# Designing an antibody against a RelE toxin

The surface this antibody covers is a patch of beta strands with exposed hydrophobic side chains, bordered by acidic loops and the start of a helix. It belongs to the addiction module toxin RelE from the Microgenomates group. All structures and binding outcomes here are computer predictions, with no assay behind them.

Target sequence: MTTISFSKEAKKFLSKLNSADRNKIAKALKKISANPLVGEKLKGEYEGLFKLYAWPYRVIYGFEDTNKIVLVVTIGHRQGVYKK

Starting antibody Fv: VH: QVQLVESGGGVVQPGRSLRLSCAASGFTFSNYKMHWVRQAPGKGLEWVAVIKSDGSKKYYTDSVKGRFTISRDNSKNTLYLQMNTLRAEDTAVYYCARGPHYRQIFNRQALDVWGKGTTVTVSS VL: DIQMTQSPSSLSASVGDRVTITCRASQSVYEFLNWYQQKPGKAPKLLIYAADKLQSGVPSRFSGSGSGTDFTLTISSLQPEDFATYYCQQGLLALTTFGGGTKVEIK

Here is the predicted structure of the unmutated complex.
Amino acid sequence: MTTISFSKEAKKFLSKLNSADRNKIAKALKKISANPLVGEKLKGEYEGLFKLYAWPYRVIYGFEDTNKIVLVVTIGHRQGVYKK
Amino acid sequence: QVQLVESGGGVVQPGRSLRLSCAASGFTFSNYKMHWVRQAPGKGLEWVAVIKSDGSKKYYTDSVKGRFTISRDNSKNTLYLQMNTLRAEDTAVYYCARGPHYRQIFNRQALDVWGKGTTVTVSS
Amino acid sequence: DIQMTQSPSSLSASVGDRVTITCRASQSVYEFLNWYQQKPGKAPKLLIYAADKLQSGVPSRFSGSGSGTDFTLTISSLQPEDFATYYCQQGLLALTTFGGGTKVEIK
Repeated sequence: MTTISFSKEAKKFLSKLNSADRNKIAKALKKISANPLVGEKLKGEYEGLFKLYAWPYRVIYGFEDTNKIVLVVTIGHRQGVYKK
Repeated sequence: QVQLVESGGGVVQPGRSLRLSCAASGFTFSNYKMHWVRQAPGKGLEWVAVIKSDGSKKYYTDSVKGRFTISRDNSKNTLYLQMNTLRAEDTAVYYCARGPHYRQIFNRQALDVWGKGTTVTVSS
Repeated sequence: DIQMTQSPSSLSASVGDRVTITCRASQSVYEFLNWYQQKPGKAPKLLIYAADKLQSGVPSRFSGSGSGTDFTLTISSLQPEDFATYYCQQGLLALTTFGGGTKVEIK
């Protein structure tokens, strides 16, 4: 069973969402919990992290296979989730 | 016992080359990212380079780009640093350091095993 | 490049003191912040990874906290073997960088 942990920034983002938008994120997190490799691998200097869309949001996460832990690194609106 | 042992340091004149080696033992070398980190006398740590576990990607700090090449031979459990066109500011102790296993994501760039270092002195 | 600023650059403390060292990143590194201890003439030793996770074999008097840009290493009760230089390192990018270090000296 995969444990989901949240960064401080991800928790703060979730706390500001209404229930309908939280449900969109929850559906994405269920997919990640069932298969942590479901997301798209990020490239370049962000290698090793993943993204998964929960339109209009995007979840950036990492997965540690040894301990079956997902860390949700950040959640945000598609155009502003991670910086260049 | 997990161990990293650097060699190849010495005293050289500016403009010359050196090749550092790092022999790894006690773990499956080919599963880990590997780094070089240096420390000038009396100064802090400076990251130099990293190579992915399969050798497919390499990254360097700006001051060594075009002069230094990190490489690995997974069949010999050895990490290398080819240092060309050496400068006085390259004088440092050079550490070989083990990065994350390729399947580990949370300990990004964490360096959990270090060698004792090998000293490079660039002086005229 | 992400710059890491440590403070203080040095401090003096007595055995038993609570010691706090700070590290600031020039942009968010989320939880990807590592701490190292280095004694004179020795290689660095990993203490904390992912901001607050204690490396195996490290005494529980060491703890880390923070996320984003501001991070803290705390030694709850300083021991004689803790007099050393401490470095933070951002692990977000492949182009990883170290802070300038904090030397902890005996008072």

Numbering is sequential along each chain. Antibody residues are marked heavy or light, and all others belong to the target. Each change is made to the working design, the best one so far.

Design 1. Heavy Phe106→Arg replaces a CDR-H3 ring that lies against Gly62, Glu64, Ile69, Val70 and Leu71. The variant looks like neither a better nor a worse binder in the prediction, so Phe stays. Arginine gives up those contacts and hydrogen-bonds to Ser5, which may offset the loss.

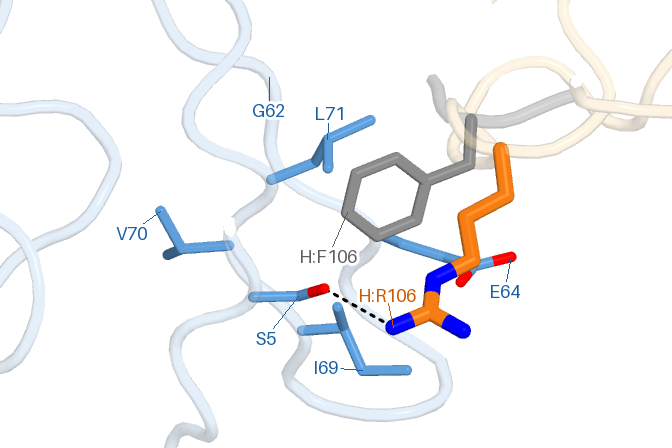
Heavy Phe106→Arg near Ser5, Ile69 and Leu71, with the old side chain gray, the new one orange and target residues blue. Only one of the repeated predictions is pictured each time, with dashes for its possible hydrogen bonds; a bond that most other predictions lack is treated as absent in the text.

Design 2. Light Tyr30→Lys changes a CDR-L1 residue resting on Glu9, Val73 and Thr74. With lysine installed, the antibody is expected to be an inferior binder, and Tyr is retained. The model cannot place the lysine reliably. A broad ring probably covers this spot better than a flexible charged chain, even with Glu9 nearby.

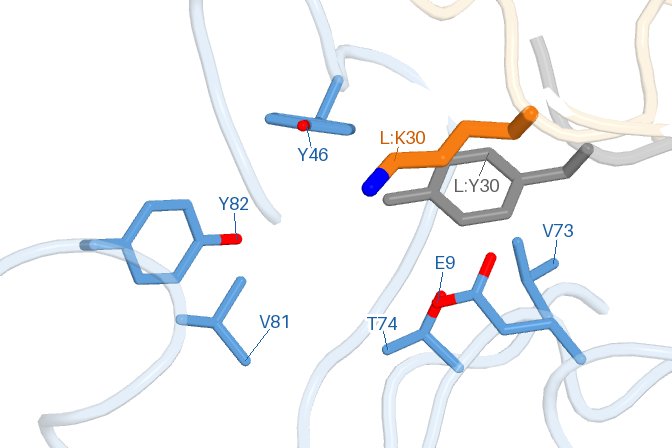
Light Tyr30→Lys with Glu9, Val73 and Thr74.

Design 3. Light Phe32→Ser alters the CDR-L1 contact with Leu49 and Val73. Its predicted binding is judged far worse, and the change is dropped. The serine's placement is uncertain, but such a small polar group likely leaves these hydrophobic side chains uncovered.

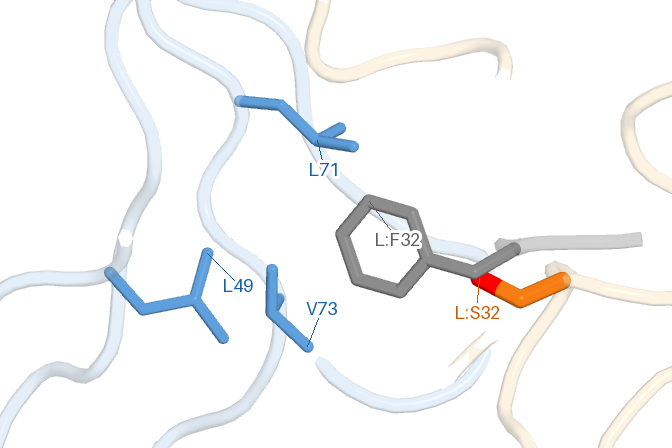
Light Phe32→Ser with Leu49, Leu71 and Val73.

Design 4. Heavy Lys57→Ser shortens a CDR-H2 residue that has no lasting contact with the target. Predicted affinity moves upward, and this becomes the working design. Serine makes no consistent contact either, though heavy Ile105 now reaches Leu49. The contacts offer no clear explanation for the gain.

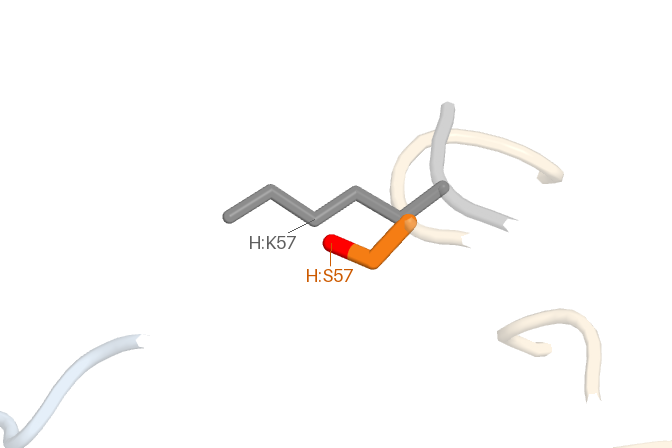
Heavy Lys57→Ser, with no target residue close enough to draw.

Design 5. Heavy Arg103→Tyr swaps a CDR-H3 residue that holds Asp65 through a salt bridge and a backbone hydrogen bond. Modelled binding is weaker than the working design's, so Arg remains. Tyrosine only grazes Phe63, Glu64 and Thr66, and heavy Phe106 loses Glu64. Leaving Asp65 without a positive partner is the likely cost.

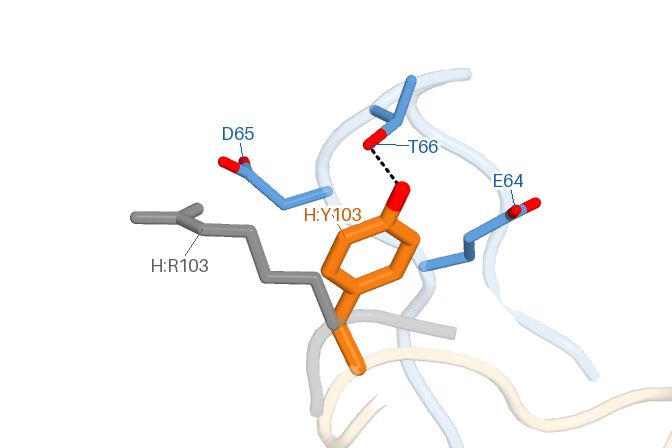
Heavy Arg103→Tyr with Glu64, Asp65 and Thr66.

Design 6. Heavy His101→Arg changes a CDR-H3 residue with no regular hold on the target. The variant looks like a far better binder in the model and is carried forward. Arginine forms a salt bridge with Asp65 and a hydrogen bond with Thr66, its reach and charge apparently suiting this acidic loop. Heavy Arg103 gives up its own salt bridge and touches Leu37, while heavy Ser57 and heavy Tyr59 gain hydrogen bonds to Glu47.

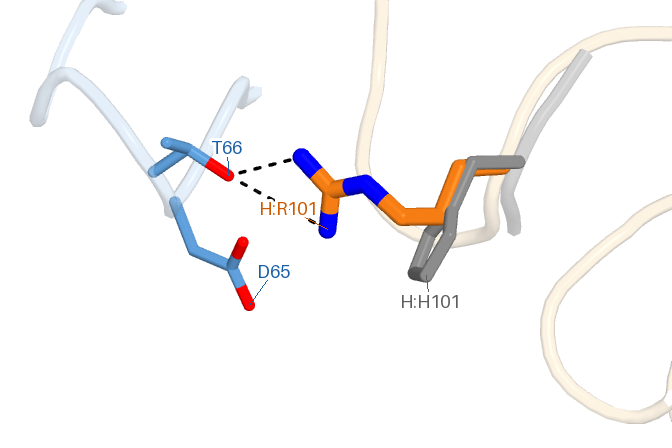
Heavy His101→Arg with Asp65 and Thr66.

Design 7. Light Ala94→Pro changes a CDR-L3 residue whose backbone hydrogen-bonds to the backbone of Glu45. With proline in place, the prediction is for an inferior binder, so Ala stays. Proline still touches Glu45, but the bond disappears, probably because proline has no backbone NH to donate. Heavy Tyr59 also loses Gly44 and Glu47, and light Leu92 loses Tyr46.

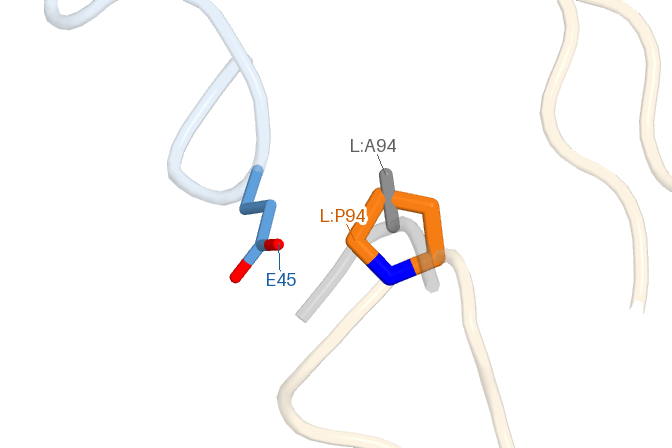
Light Ala94→Pro with Glu45.

Design 8. Heavy Ile105→Leu reshapes a CDR-H3 side chain nestled against Gly62, Phe63, Glu64 and Leu71. Its computed binding is judged worse, and Ile is kept. Leucine touches the same residues and adds a backbone hydrogen bond to Glu64, so the contacts do not explain the decline. The position of the side chain's branch may matter.

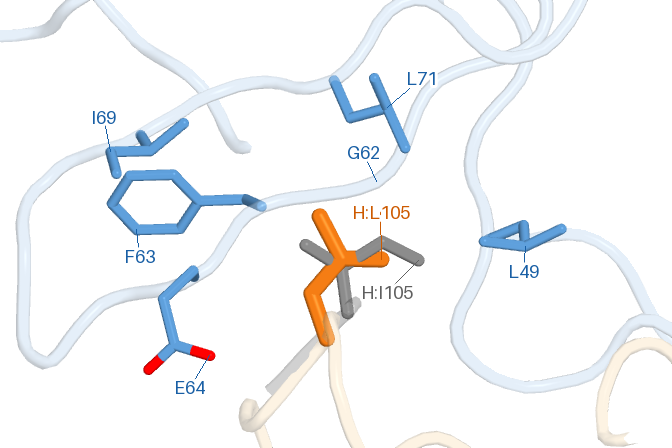
Heavy Ile105→Leu with Gly62, Phe63, Glu64 and Leu71.

Design 9. Light Leu95→His replaces a CDR-L3 residue leaning on Glu45. Predicted affinity does not move appreciably, and Leu remains. Histidine keeps the contact and adds hydrogen bonds to Glu45. These may do little more than replace bonds the glutamate makes with water.

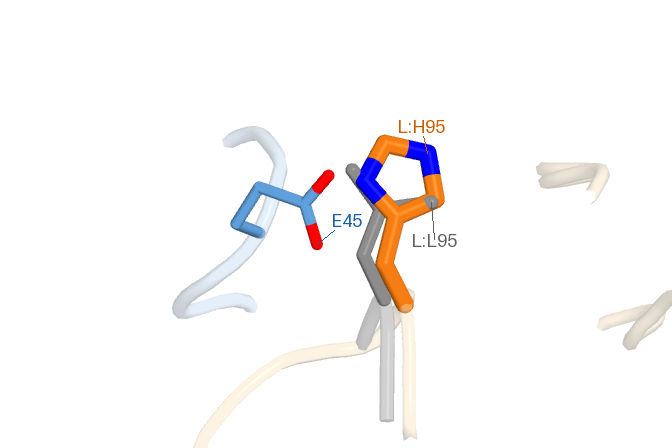
Light Leu95→His with Glu45.

Design 10. Heavy Arg103→Tyr is tried again, where the arginine now touches Leu37 and Asp65 and pairs with the Asp65 backbone. Modelled binding is stronger, and this becomes the working design. Tyrosine preserves those contacts and adds Phe50 and Phe63. Heavy Ile105 gains a backbone bond with Phe63, although heavy Ser57 and heavy Tyr59 let go of Glu47. The only difference from design 5 is heavy Arg101, which seems to satisfy Asp65 and free heavy position 103 to cover a hydrophobic patch.

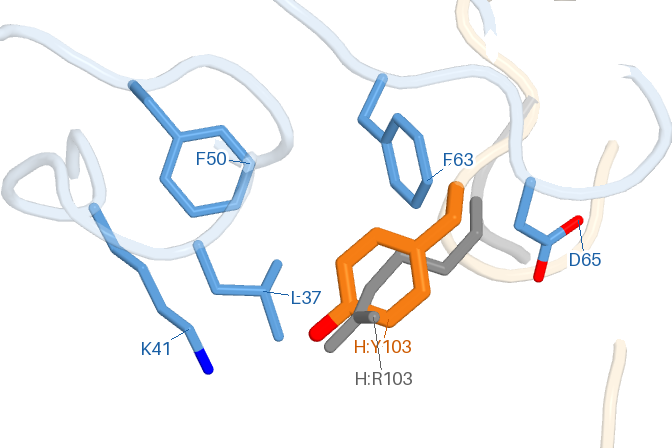
Heavy Arg103→Tyr with Leu37, Phe50, Phe63 and Asp65.

Design 11. Light Ala94→Asn revisits the residue paired with the Glu45 backbone. The variant looks about as good as the working design in the prediction, so Ala stays. Asparagine keeps the pairing and adds hydrogen bonds to Glu45 and the Gly44 backbone, while light Leu95 loses Glu45. Alongside the proline result, this suggests that the backbone matters more here than the side chain.

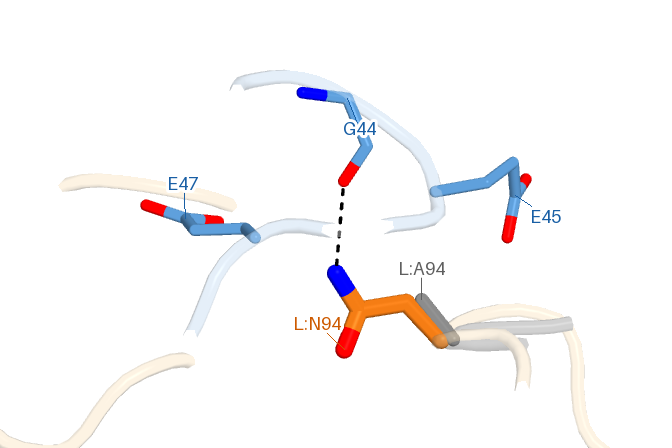
Light Ala94→Asn with Gly44, Glu45 and Glu47.

Design 12. Heavy Ile105→Val trims the residue that touches Gly62, Phe63, Glu64 and Leu71 and shares a backbone bond with Phe63. With valine installed, the antibody is expected to be an equivalent binder, and Ile is retained. The same neighbors stay in contact, while the backbone bonds to Glu64 instead. Valine branches at the beta carbon as isoleucine does, which may be why it is tolerated.

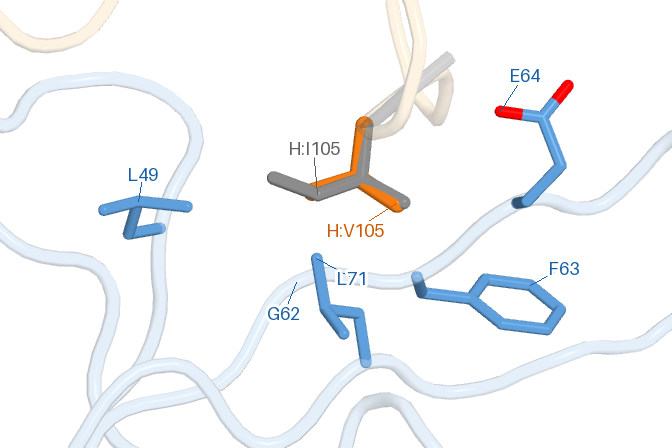
Heavy Ile105→Val with Gly62, Phe63, Glu64 and Leu71.

Design 13. Light Leu93→Arg puts a charge on a CDR-L3 residue lying against Glu45 and Tyr46. Its predicted binding is judged equivalent, so Leu remains. Arginine keeps both contacts and hydrogen-bonds to Tyr46, but forms no salt bridge with Glu45. Its long stem may simply stand in for leucine.

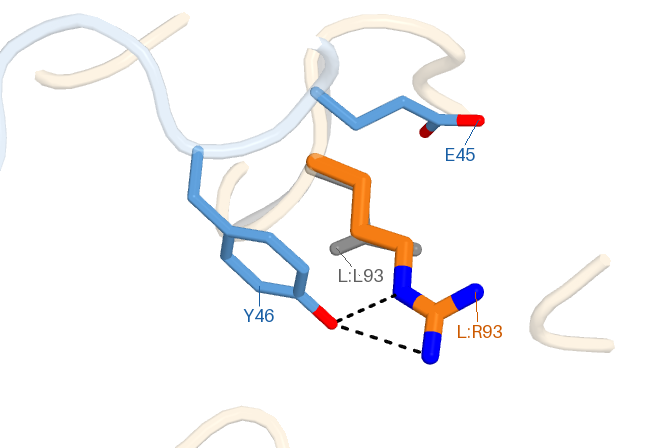
Light Leu93→Arg with Glu45 and Tyr46.

Design 14. Heavy Tyr103→Phe removes the hydroxyl from the ring that meets Leu37, Phe50, Phe63 and Asp65. Computed affinity holds roughly steady, and Tyr stays. Phenylalanine reproduces the contacts, including the backbone bond with Asp65, so the ring appears to be the useful part.

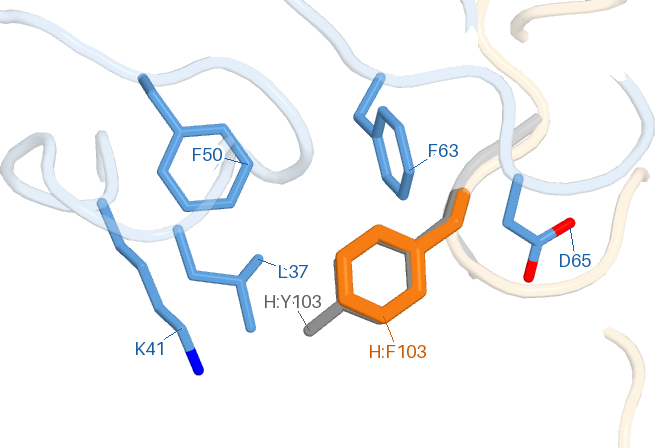
Heavy Tyr103→Phe with Leu37, Phe50, Phe63 and Asp65.

Design 15. Heavy Ile105→Leu is repeated, now with heavy Tyr103 present and the isoleucine paired with the Phe63 backbone. Modelled binding is far weaker, and the change is discarded. Leucine keeps the same neighbors but bonds to Glu64 instead of Phe63, and light Phe32 loses Leu71. Valine makes the same bond swap at no clear cost, so leucine's shape is the likelier cause.

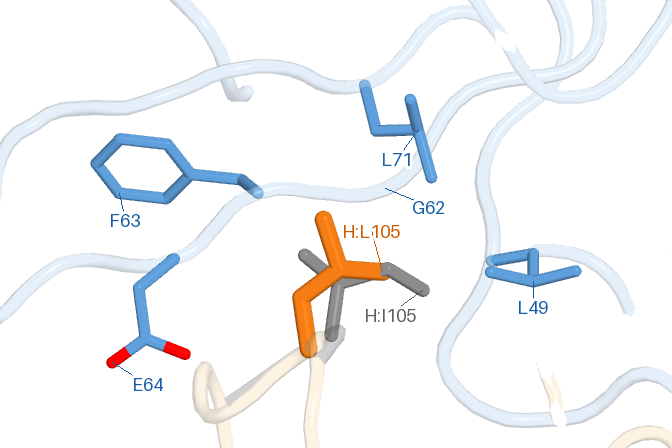
Heavy Ile105→Leu with Gly62, Phe63, Glu64 and Leu71.

Design 16. Heavy Tyr59→Leu replaces a CDR-H2 ring that touches Gly44 and hydrogen-bonds to its backbone. The variant looks no better and no worse in the model, so Tyr is kept. Leucine only brushes Gly44 and Glu45, and light Leu92 loses Tyr46. These contacts seem to contribute little.

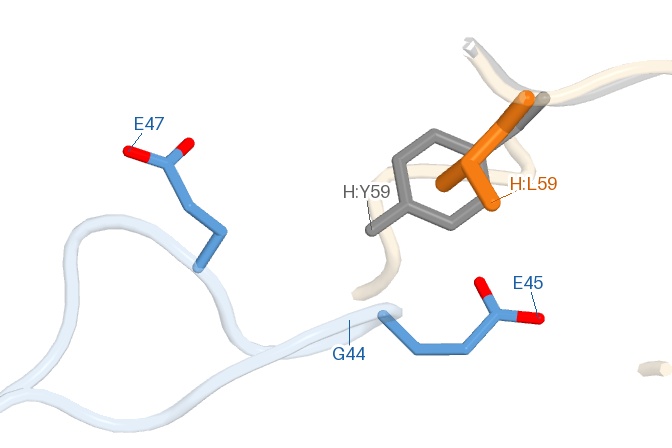
Heavy Tyr59→Leu with Gly44, Glu45 and Glu47.

Design 17. Heavy Arg108→Tyr changes a CDR-H3 residue that hydrogen-bonds to the backbones of Glu45 and Glu47 and rests on Leu49. With tyrosine there, an inferior binder is predicted, and Arg remains. Tyrosine bonds to the backbones of Tyr46 and Glu47 and touches Glu47, Gly48 and Leu49. Despite those contacts, a neutral ring probably suits this acidic loop less than a positive charge does.

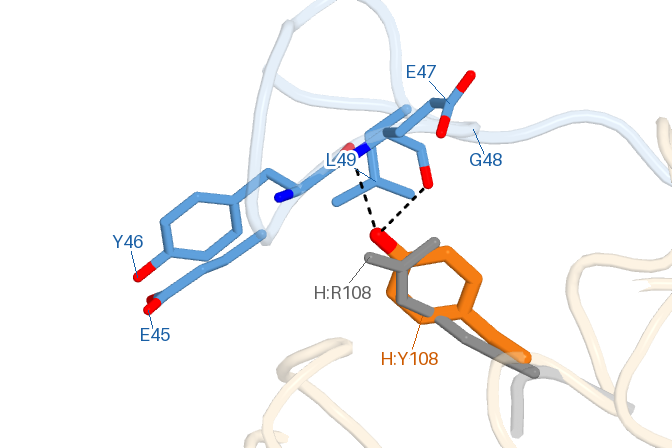
Heavy Arg108→Tyr with Glu45, Tyr46, Glu47, Gly48 and Leu49.

Design 18. Heavy Phe106→Trp enlarges the ring that now contacts Glu64, Ile69 and Leu71. Its computed binding is judged worse, so Phe stays. Tryptophan retains only Leu71, and heavy Ile105 loses its backbone bond with Phe63. Since flexible arginine is tolerated in design 1, rigid bulk may be the problem.

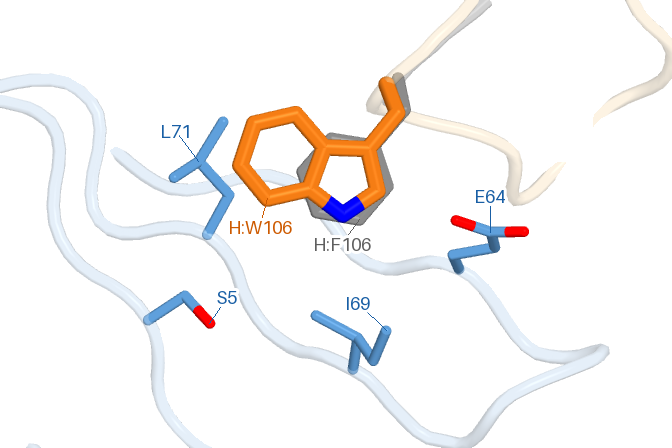
Heavy Phe106→Trp with Glu64, Ile69 and Leu71.

The best overall is design 10, which combines heavy Lys57→Ser, heavy His101→Arg and heavy Arg103→Tyr. Its interface is modelled with confidence, and it is predicted to bind far better than the starting antibody.

Final sequence: VH: QVQLVESGGGVVQPGRSLRLSCAASGFTFSNYKMHWVRQAPGKGLEWVAVIKSDGSSKYYTDSVKGRFTISRDNSKNTLYLQMNTLRAEDTAVYYCARGPRYYQIFNRQALDVWGKGTTVTVSS VL: DIQMTQSPSSLSASVGDRVTITCRASQSVYEFLNWYQQKPGKAPKLLIYAADKLQSGVPSRFSGSGSGTDFTLTISSLQPEDFATYYCQQGLLALTTFGGGTKVEIK

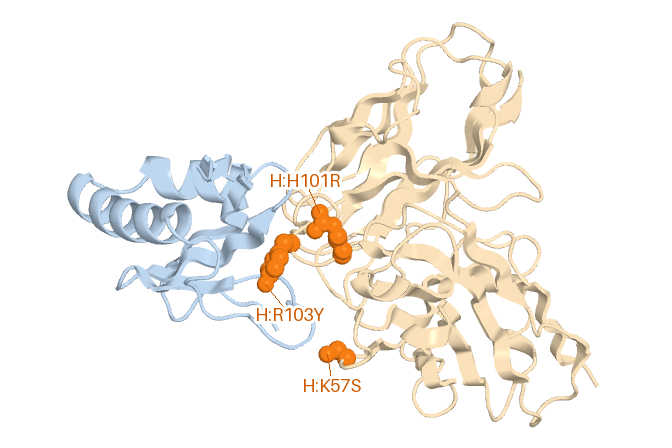
The final complex, with the target pale blue, the antibody pale orange and side chains that differ from the start as orange spheres.

So what does this target want? At its acidic loops, the predictions favor arginine: at heavy 101 for Asp65 and Thr66, and at heavy 108 for the backbone around Glu45 and Glu47. Once Asp65 has that partner, they favor Tyr or Phe at heavy 103, against Leu37, Phe50 and Phe63. Over the strands, they favor beta-branched Ile or Val at heavy 105 and aromatic rings at light 30 and light 32. Light 94 does best with a backbone free to pair with Glu45, and Ser is preferred to Lys at heavy 57 for reasons that remain unclear.

The predictions argue against leucine at heavy 105, tryptophan at heavy 106, tyrosine at heavy 108, proline at light 94, replacing the CDR-L1 rings with lysine or serine, and leaving Asp65 without a positive partner. Extra hydrogen bonds from light 93, 94 or 95 bring no clear predicted gain.